Nanobody variants against the Nostoc linckia head-tail adaptor protein

Target, head-tail adaptor protein (possibly one domain of it): MGEPFTFQPVNGQAGSKYGIFRDAYTGVDTDGVSIATVEPTIGVRLSDFSQAPRRMDICIIRGVTYRVLRSEPDGDGGSMLYLEKTGVS

Starting nanobody, numbered sequentially like the target: EVQLVESGGGLVQAGGSLRLSCAASGFTFSIFYGYWYRQAPGKEREWVAAIDSYGDTEYADSVKGRFTISRDNSKNTVYLQMNSLKPEDTAVYYCNVKIFYSDTDIESYWGQGTQVTVSS

Predicted structure:
């Protein structure tokens, strides 16, 4: 299960991919006090890519542009891509 | 209007060095990523190097250790230092700049290309 997004690798053609996107959020402790901000991520299956996603690849998800900061393989054919928004608010 | 002007190409013997420059102008916001691509006759264009707005870099495997991408933000200029050149590096080198105007508005611009010819 996942949602479509546009993937623009530095090397290769842009295309539609699928992934499980988790937007940034701030966590709270049991007292409701903010304790963490979680960066946005998108979980992908590495077999969907001719080359593993890498730093500087671009993801456009729900119309918002992100750059890949790093990829963390899970050892089971998937990878978590850690993202950063690229624009100015 | 955004303009990219590449320079620094030329003819060089194998083992030599060249430095390419890509001067970008015509925009007032400076968040941009810089890229170099190259295209040899009869081949598809291929990516060579990239640099983000923080100065972090990535390279194609075929050029790692020989090429260095850099930037000068005060001049909105991206550079490609090419050392230990090989005949296989012969190509037209293109500068590409992606300018990020907002989270949802990115524009990609290309230079006209500069010829690099490496003779044996």
């Amino acid at each position: 299960m996942g949602e479509p997004f546009t993937f623009q690798p530095v090397n290769g053609q842009a295309g539609s991919k699928y992934g499980i996107f988790r937007d940034a959020y701030t966590g709270v402790d049991t007292d409701g006090v903010s304790i963490a901000t979680v960066e946005p991520t998108i979980g992908v299956r590495l077999s969907d890519f001719s080359q593993a996603p890498r730093r500087m690849d671009i993801c456009i998800i729900r119309g918002v542009t992100y750059r890949v900061l790093r990829s963390e393989p899970d050892g089971d054919g998937g990878s978590m891509l850690y993202l950063e928004k690229t624009g100015v608010s | 209007e955004v303009q990219l002007v590449e320079s620094g190409g030329g003819l060089v013997q194998a083992g030599g060095s060249l430095r390419l420059s890509c001067a970008a102008s015509g925009f007032t916001f400076s968040i941009f990523y810089g890229y170099w691509y190259r295209q040899a006759p009869g081949k598809e264009r291929e990516w060579v190097a990239a640099i983000d707005s923080y100065g972090d870099t990535e390279y194609a495997d075929s050029v790692k250790g020989r090429f260095t991408i850099s930037r000068d933000n005060s001049k909105n200029t991206v550079y490609l230092q090419m050392n230990s050149l090989k005949p296989e590096d012969t190509a037209v080198y293109y500068c590409n700049v992606k300018i990020f105007y907002s989270d949802t508005d990115i524009e990609s611009y290309w230079g006209q290309g500069t010829q690099v010819t490496v003779s044996s």

All structures and binding effects described here are computed, and none is measured.

1. E58Q changes a CDR2 glutamate that forms a salt bridge with target R54 and lies against R55 and M56. Predicted affinity is similar to that of the starting design, which remains the incumbent. Q58 keeps only the M56 contact, and the pose shifts, trading several contacts elsewhere. The salt bridge seems dispensable, perhaps because the new contacts compensate.

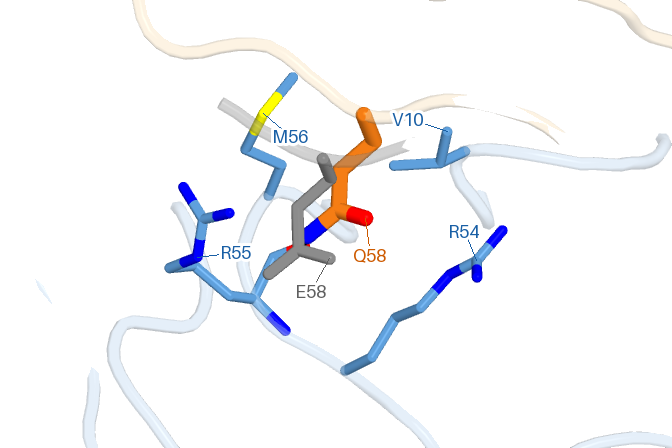
E58Q near target V10, R54, R55 and M56, with the old side chain gray, the new one orange and target residues blue. The close-ups each come from a single predicted structure, whose polar contacts are dashed; some don't hold up in repeat predictions, and the text doesn't count them.

2. I106L alters a CDR3 residue that rests on target T65. The prediction flags a possible affinity gain, and the variant becomes the incumbent. L106 lies against target I58 instead. Leucine branches farther from the backbone than isoleucine, which may help it reach this more hydrophobic partner.

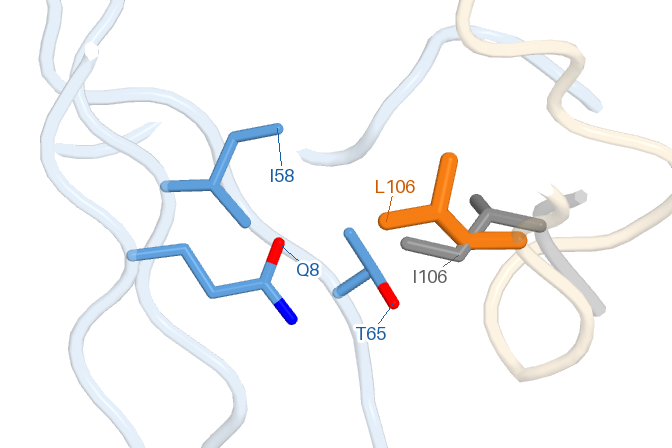
I106L with target Q8, I58 and T65.

3. I31D replaces a CDR1 isoleucine in contact with target V88. Predicted binding moves sharply upward, and D31 is carried forward. The aspartate forms a salt bridge with target R67, which binder D52 gives up. Binder F100 also settles against R67, and the backbone of binder S102 hydrogen-bonds to target T86. Pairing the arginine from this position probably helps seat CDR1 and CDR3 together.

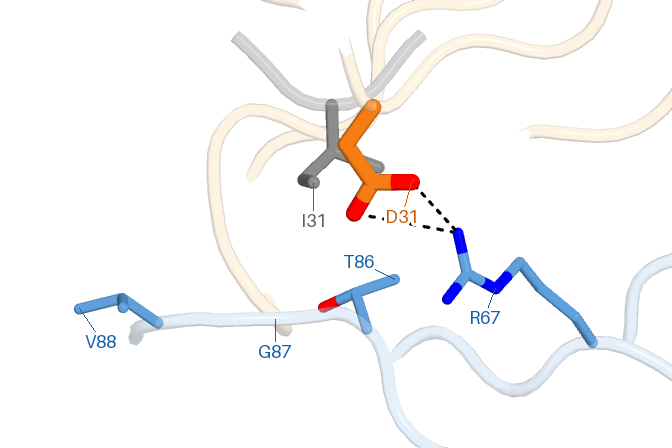
I31D with target R67, T86, G87 and V88.

4. Y35H/D52R changes a CDR1 tyrosine touching target V10 and a CDR2 aspartate that pairs with target R55 and contacts M56. Computed affinity shows a large decline from the incumbent, and both mutations are dropped. No reliable pose emerges. An arginine facing target R55 could be repulsive, but its effect cannot be separated from that of H35.

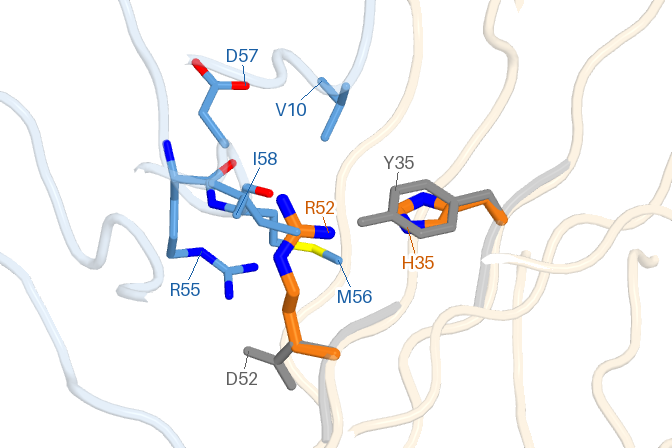
Y35H/D52R laid onto the incumbent's pose, near target V10, R55, M56 and I58.

5. K98W replaces a CDR3 lysine that lies against target I58. With this mutation, predicted binding is greatly weakened, so the incumbent stays. The variant cannot be placed on the target with confidence, leaving no contacts to interpret. The bulky indole may lack room among its present neighbors.

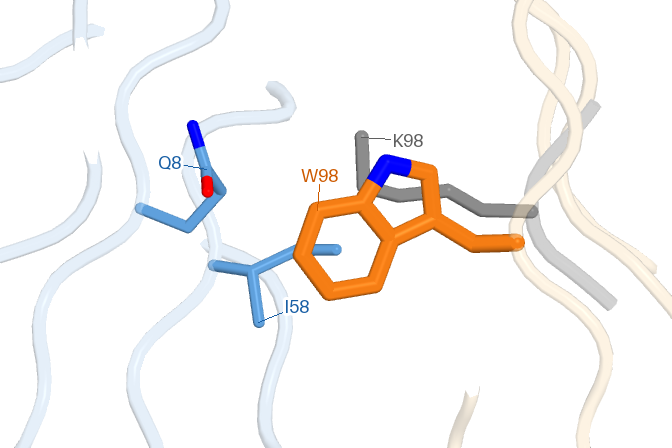
K98W with target Q8 and I58.

6. S102P/D103N changes two adjacent CDR3 residues. Both hydrogen-bond to target T86 through their backbones, and D103 also pairs with the backbone of target T65 and touches V64 and K85. The variant is expected to hold the target more loosely than the incumbent and is set aside. P102 rests on target G87, while N103 has no lasting contact. Proline restricts the backbone and asparagine removes a charge near target K85, so either could unsettle the loop.

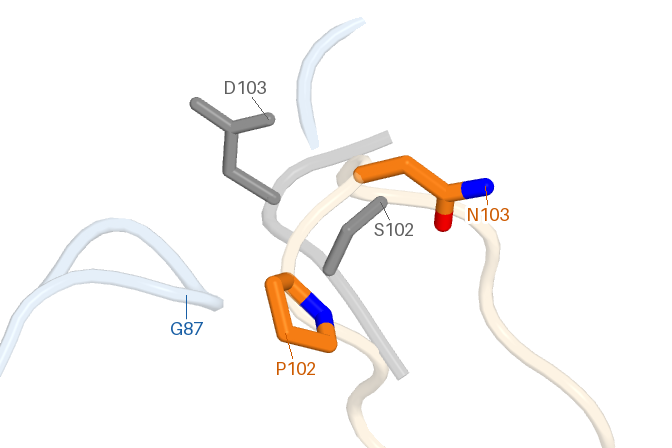
S102P/D103N near target G87, with the old binder laid onto the new pose.

7. S53L enlarges a CDR2 serine that only grazes target R67. Predicted affinity is far lower than the incumbent's, and serine is retained. L53 finds no steady partner. Target R67 switches from binder D31 back to D52 and loses binder F100, and the hydrogen bond from binder S102 disappears. Leucine probably disturbs the arrangement around the arginine.

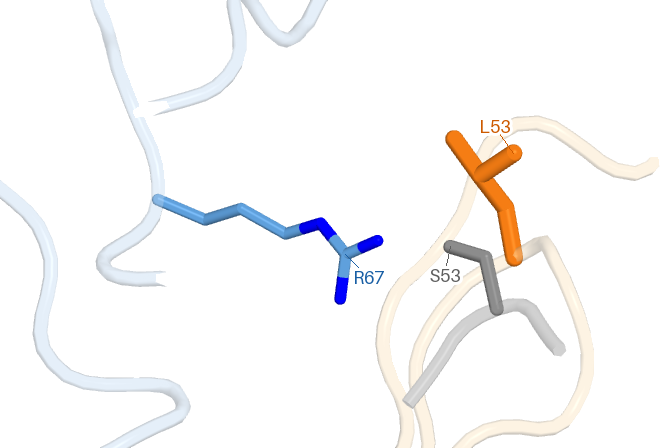
S53L beside target R67.

8. D31L/S102D replaces the CDR1 partner of target R67 and the CDR3 serine whose backbone bonds to target T86. The flag here is a possible large affinity loss, and neither mutation is kept. L31 lies on target G87, which D102 only brushes, and binder K98 and L106 leave target I58. Losing the salt bridge is a likely contributor, given variant 3, although D102 may share the responsibility.

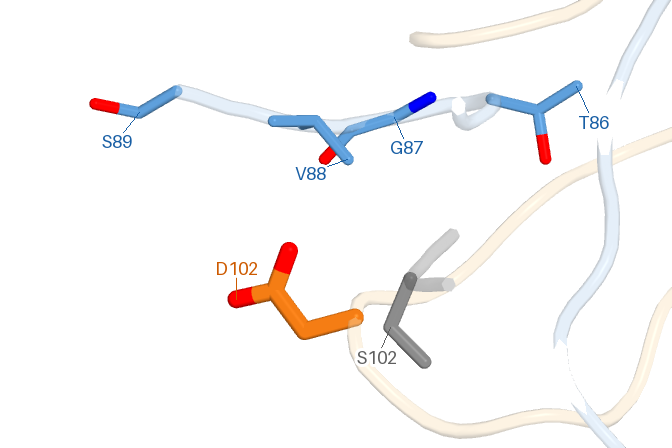
S102D with target T86, G87, V88 and S89.

9. F100L changes the CDR3 phenylalanine that spans target I58, T65, R67 and T86. Predicted binding heads steeply downward, and the incumbent stands. No dependable pose is found. Leucine is hydrophobic too, but it presumably cannot cover this surface as a broad, flat ring does.

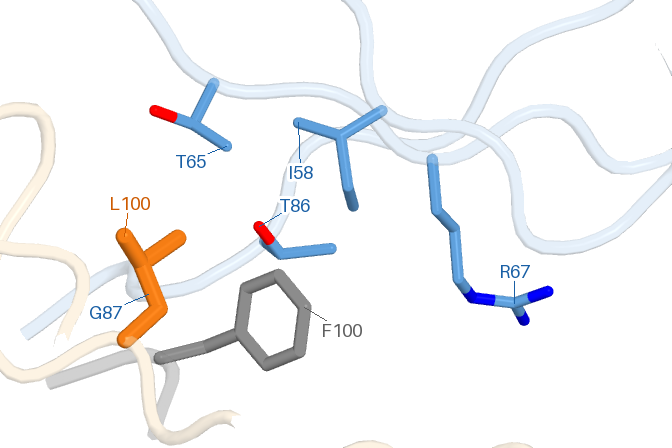
F100L with target I58, T65, R67, T86 and G87.

10. S53A/F100S shrinks both the serine at the edge of target R67 and that same phenylalanine. Modeled affinity falls far below the incumbent's, and the pair is discarded. A53 makes no stable contact. S100 hydrogen-bonds to target T86 and the backbone of G87 but does not reach I58, T65 or R67, and binder D31 loses its salt bridge. The new polar bonds appear to be a poor substitute for ring packing, though A53 may also matter.

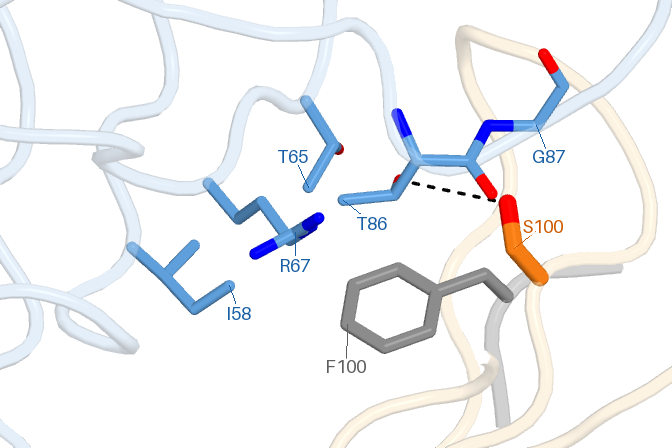
F100S with target I58, T65, R67, T86 and G87.

11. Y54M/D103E replaces a CDR2 tyrosine in marginal contact with target E84 and lengthens the CDR3 aspartate beside target V64, T65, K85 and T86. These mutations leave predicted binding essentially unchanged and are not adopted. M54 has no consistent partner. E103 keeps the T65 backbone pairing and forms a salt bridge with target K85, but loses the T86 bond. Both changes may be tolerated, or their effects may cancel.

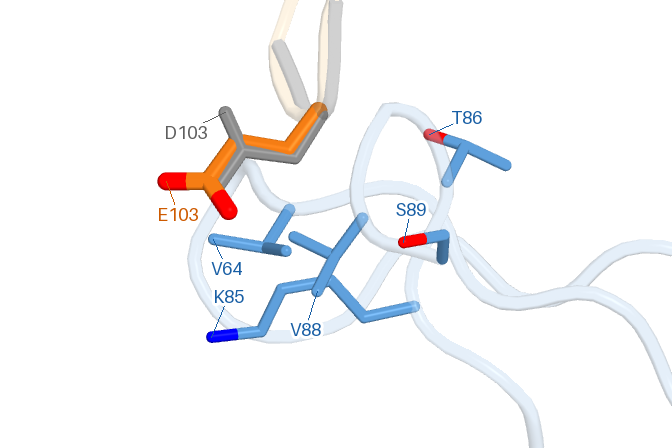
D103E with target V64, K85, T86, V88 and S89.

12. D56Q/S102Y changes a CDR2 aspartate that skims target R55 and M56, along with the serine bonded to target T86. The resulting binder is predicted to grip less tightly than the incumbent, which stays. Q56 lies against target R55, while Y102 merely brushes G87 and V88 and lacks the T86 bond. That loss, or the removal of an acid near target R55, could account for the result.

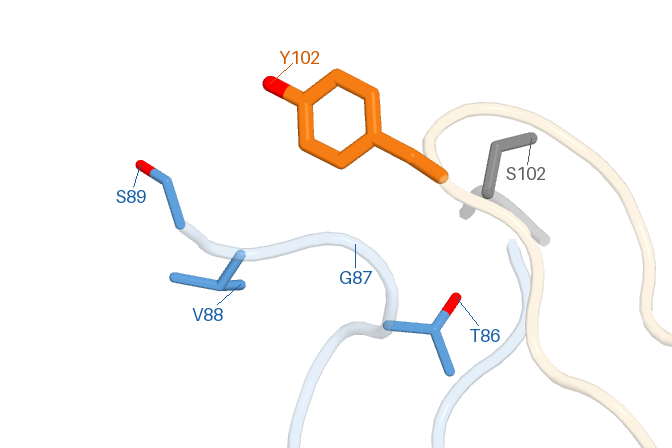
S102Y with target T86, G87, V88 and S89.

13. S102N alters only the CDR3 serine, whose backbone bonds to target T86. Computed affinity is lower than the incumbent's, so S102 remains. N102 makes the same hydrogen bond, and the contacts do not explain the drop.

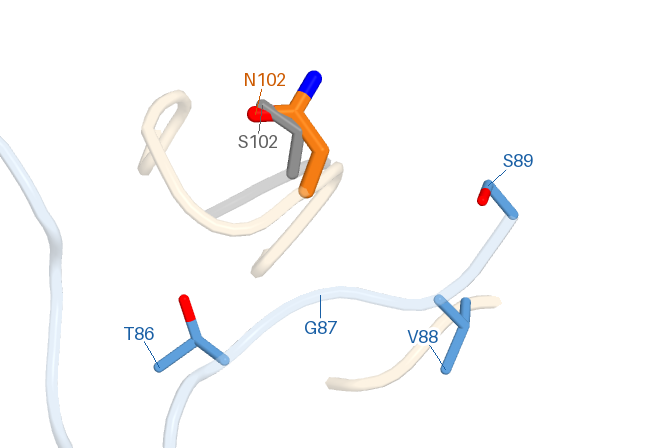
S102N with target T86, G87, V88 and S89.

14. Y33F/S102R removes the hydroxyl from a CDR1 tyrosine lying on target M56 and R67, and again replaces the serine at target T86. The prediction points to a possible large loss of affinity, and the variant is dropped. F33 keeps both contacts and adds target T86, while R102 hardly reaches V88. The salt bridges from binder D31 to target R67 and binder D52 to target R55 give way as binder D52 and D56 turn to R67. Either mutation could drive this rearrangement.

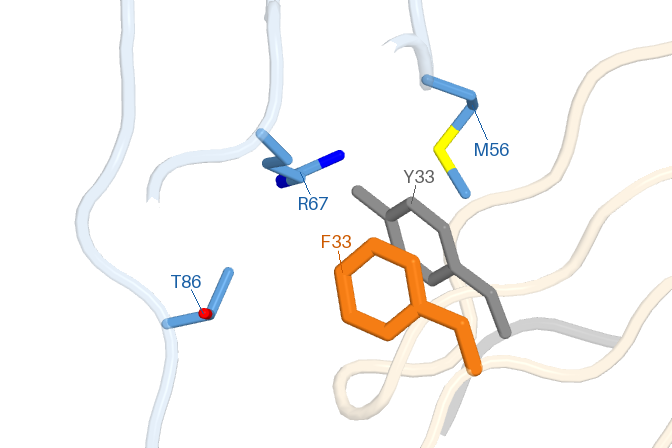
Y33F with target M56, R67 and T86.

15. Y33V/Y59F changes the same CDR1 tyrosine on target M56 and R67, plus a CDR2 tyrosine that grazes target R54. Predicted binding drops sharply, leaving the incumbent in place. V33 scarcely reaches either partner, F59 still grazes target R54, and binder A50 loses target M56. The missing ring at position 33 is the likelier cause, although it is not tested alone.

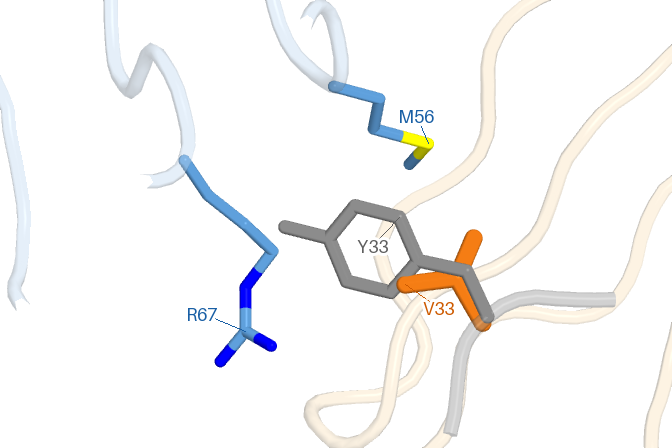
Y33V with target M56 and R67.

16. Y35L/K98W replaces the CDR1 tyrosine on target V10 and the CDR3 lysine on target I58. Predicted affinity improves over the incumbent, and both mutations are kept. L35 maintains the V10 contact, and W98 spreads across target Q8, V10 and I58. Binder Y33 gains target I58 and a hydrogen bond to the M56 backbone, while binder L106 leaves I58 and F100 leaves R67. Since K98W alone fares much worse, the smaller leucine probably makes room for the indole. Y35L is not tested separately.

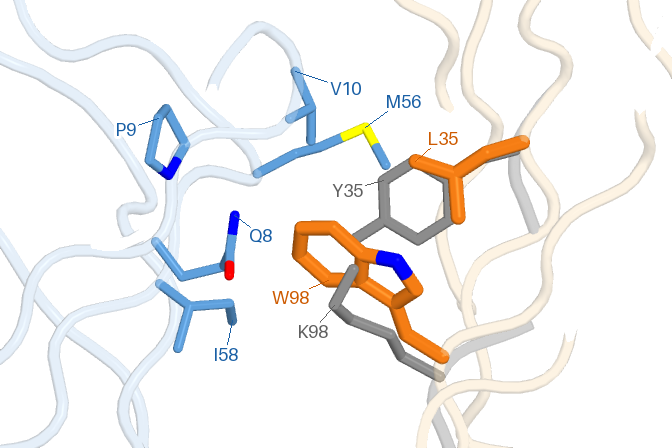
Y35L/K98W with target Q8, P9, V10, M56 and I58.

The best design overall is variant 16, which carries I31D/Y35L/K98W/I106L. It has a confidently modeled interface and is predicted to bind far better than the start.

Final sequence: EVQLVESGGGLVQAGGSLRLSCAASGFTFSDFYGLWYRQAPGKEREWVAAIDSYGDTEYADSVKGRFTISRDNSKNTVYLQMNSLKPEDTAVYYCNVWIFYSDTDLESYWGQGTQVTVSS

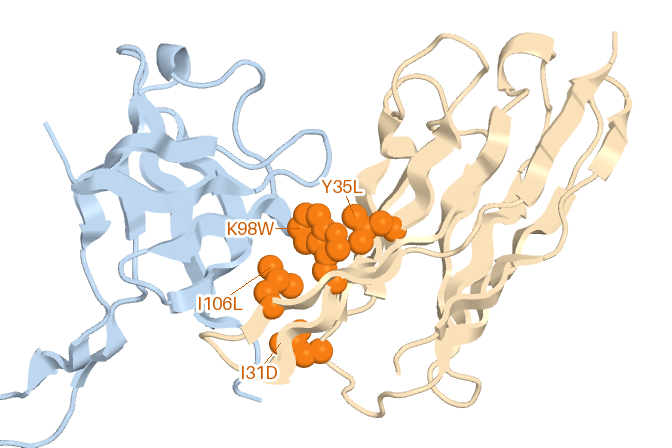
The final complex, with the target pale blue, the binder pale orange and side chains that differ from the start as orange spheres.

For this target, the predictions favor hydrophobic cover over V10, M56 and I58, with acids facing the nearby basic residues. The clearest binder preferences are aspartate at 31 for target R67 and a phenylalanine ring at 100 over target I58, T65 and T86. Tryptophan at 98 is favored when paired with leucine at 35, and Y33 is best retained over target M56. Leucine is preferred at 106, although it no longer contacts the target in the final model.

Binder D52, D56 and E58 meet target R54 and R55, with E58 apparently replaceable. An acid at binder 103 faces target K85 while its backbone pairs with T65. The framework residues Y37 and W47 also contact target V10 but are never varied.

The predictions argue against placing W98 alongside Y35, shrinking F100, adding bulk at binder 53 or replacing S102. Reversing the charge of binder D52 also looks risky, though that evidence comes from a double mutation.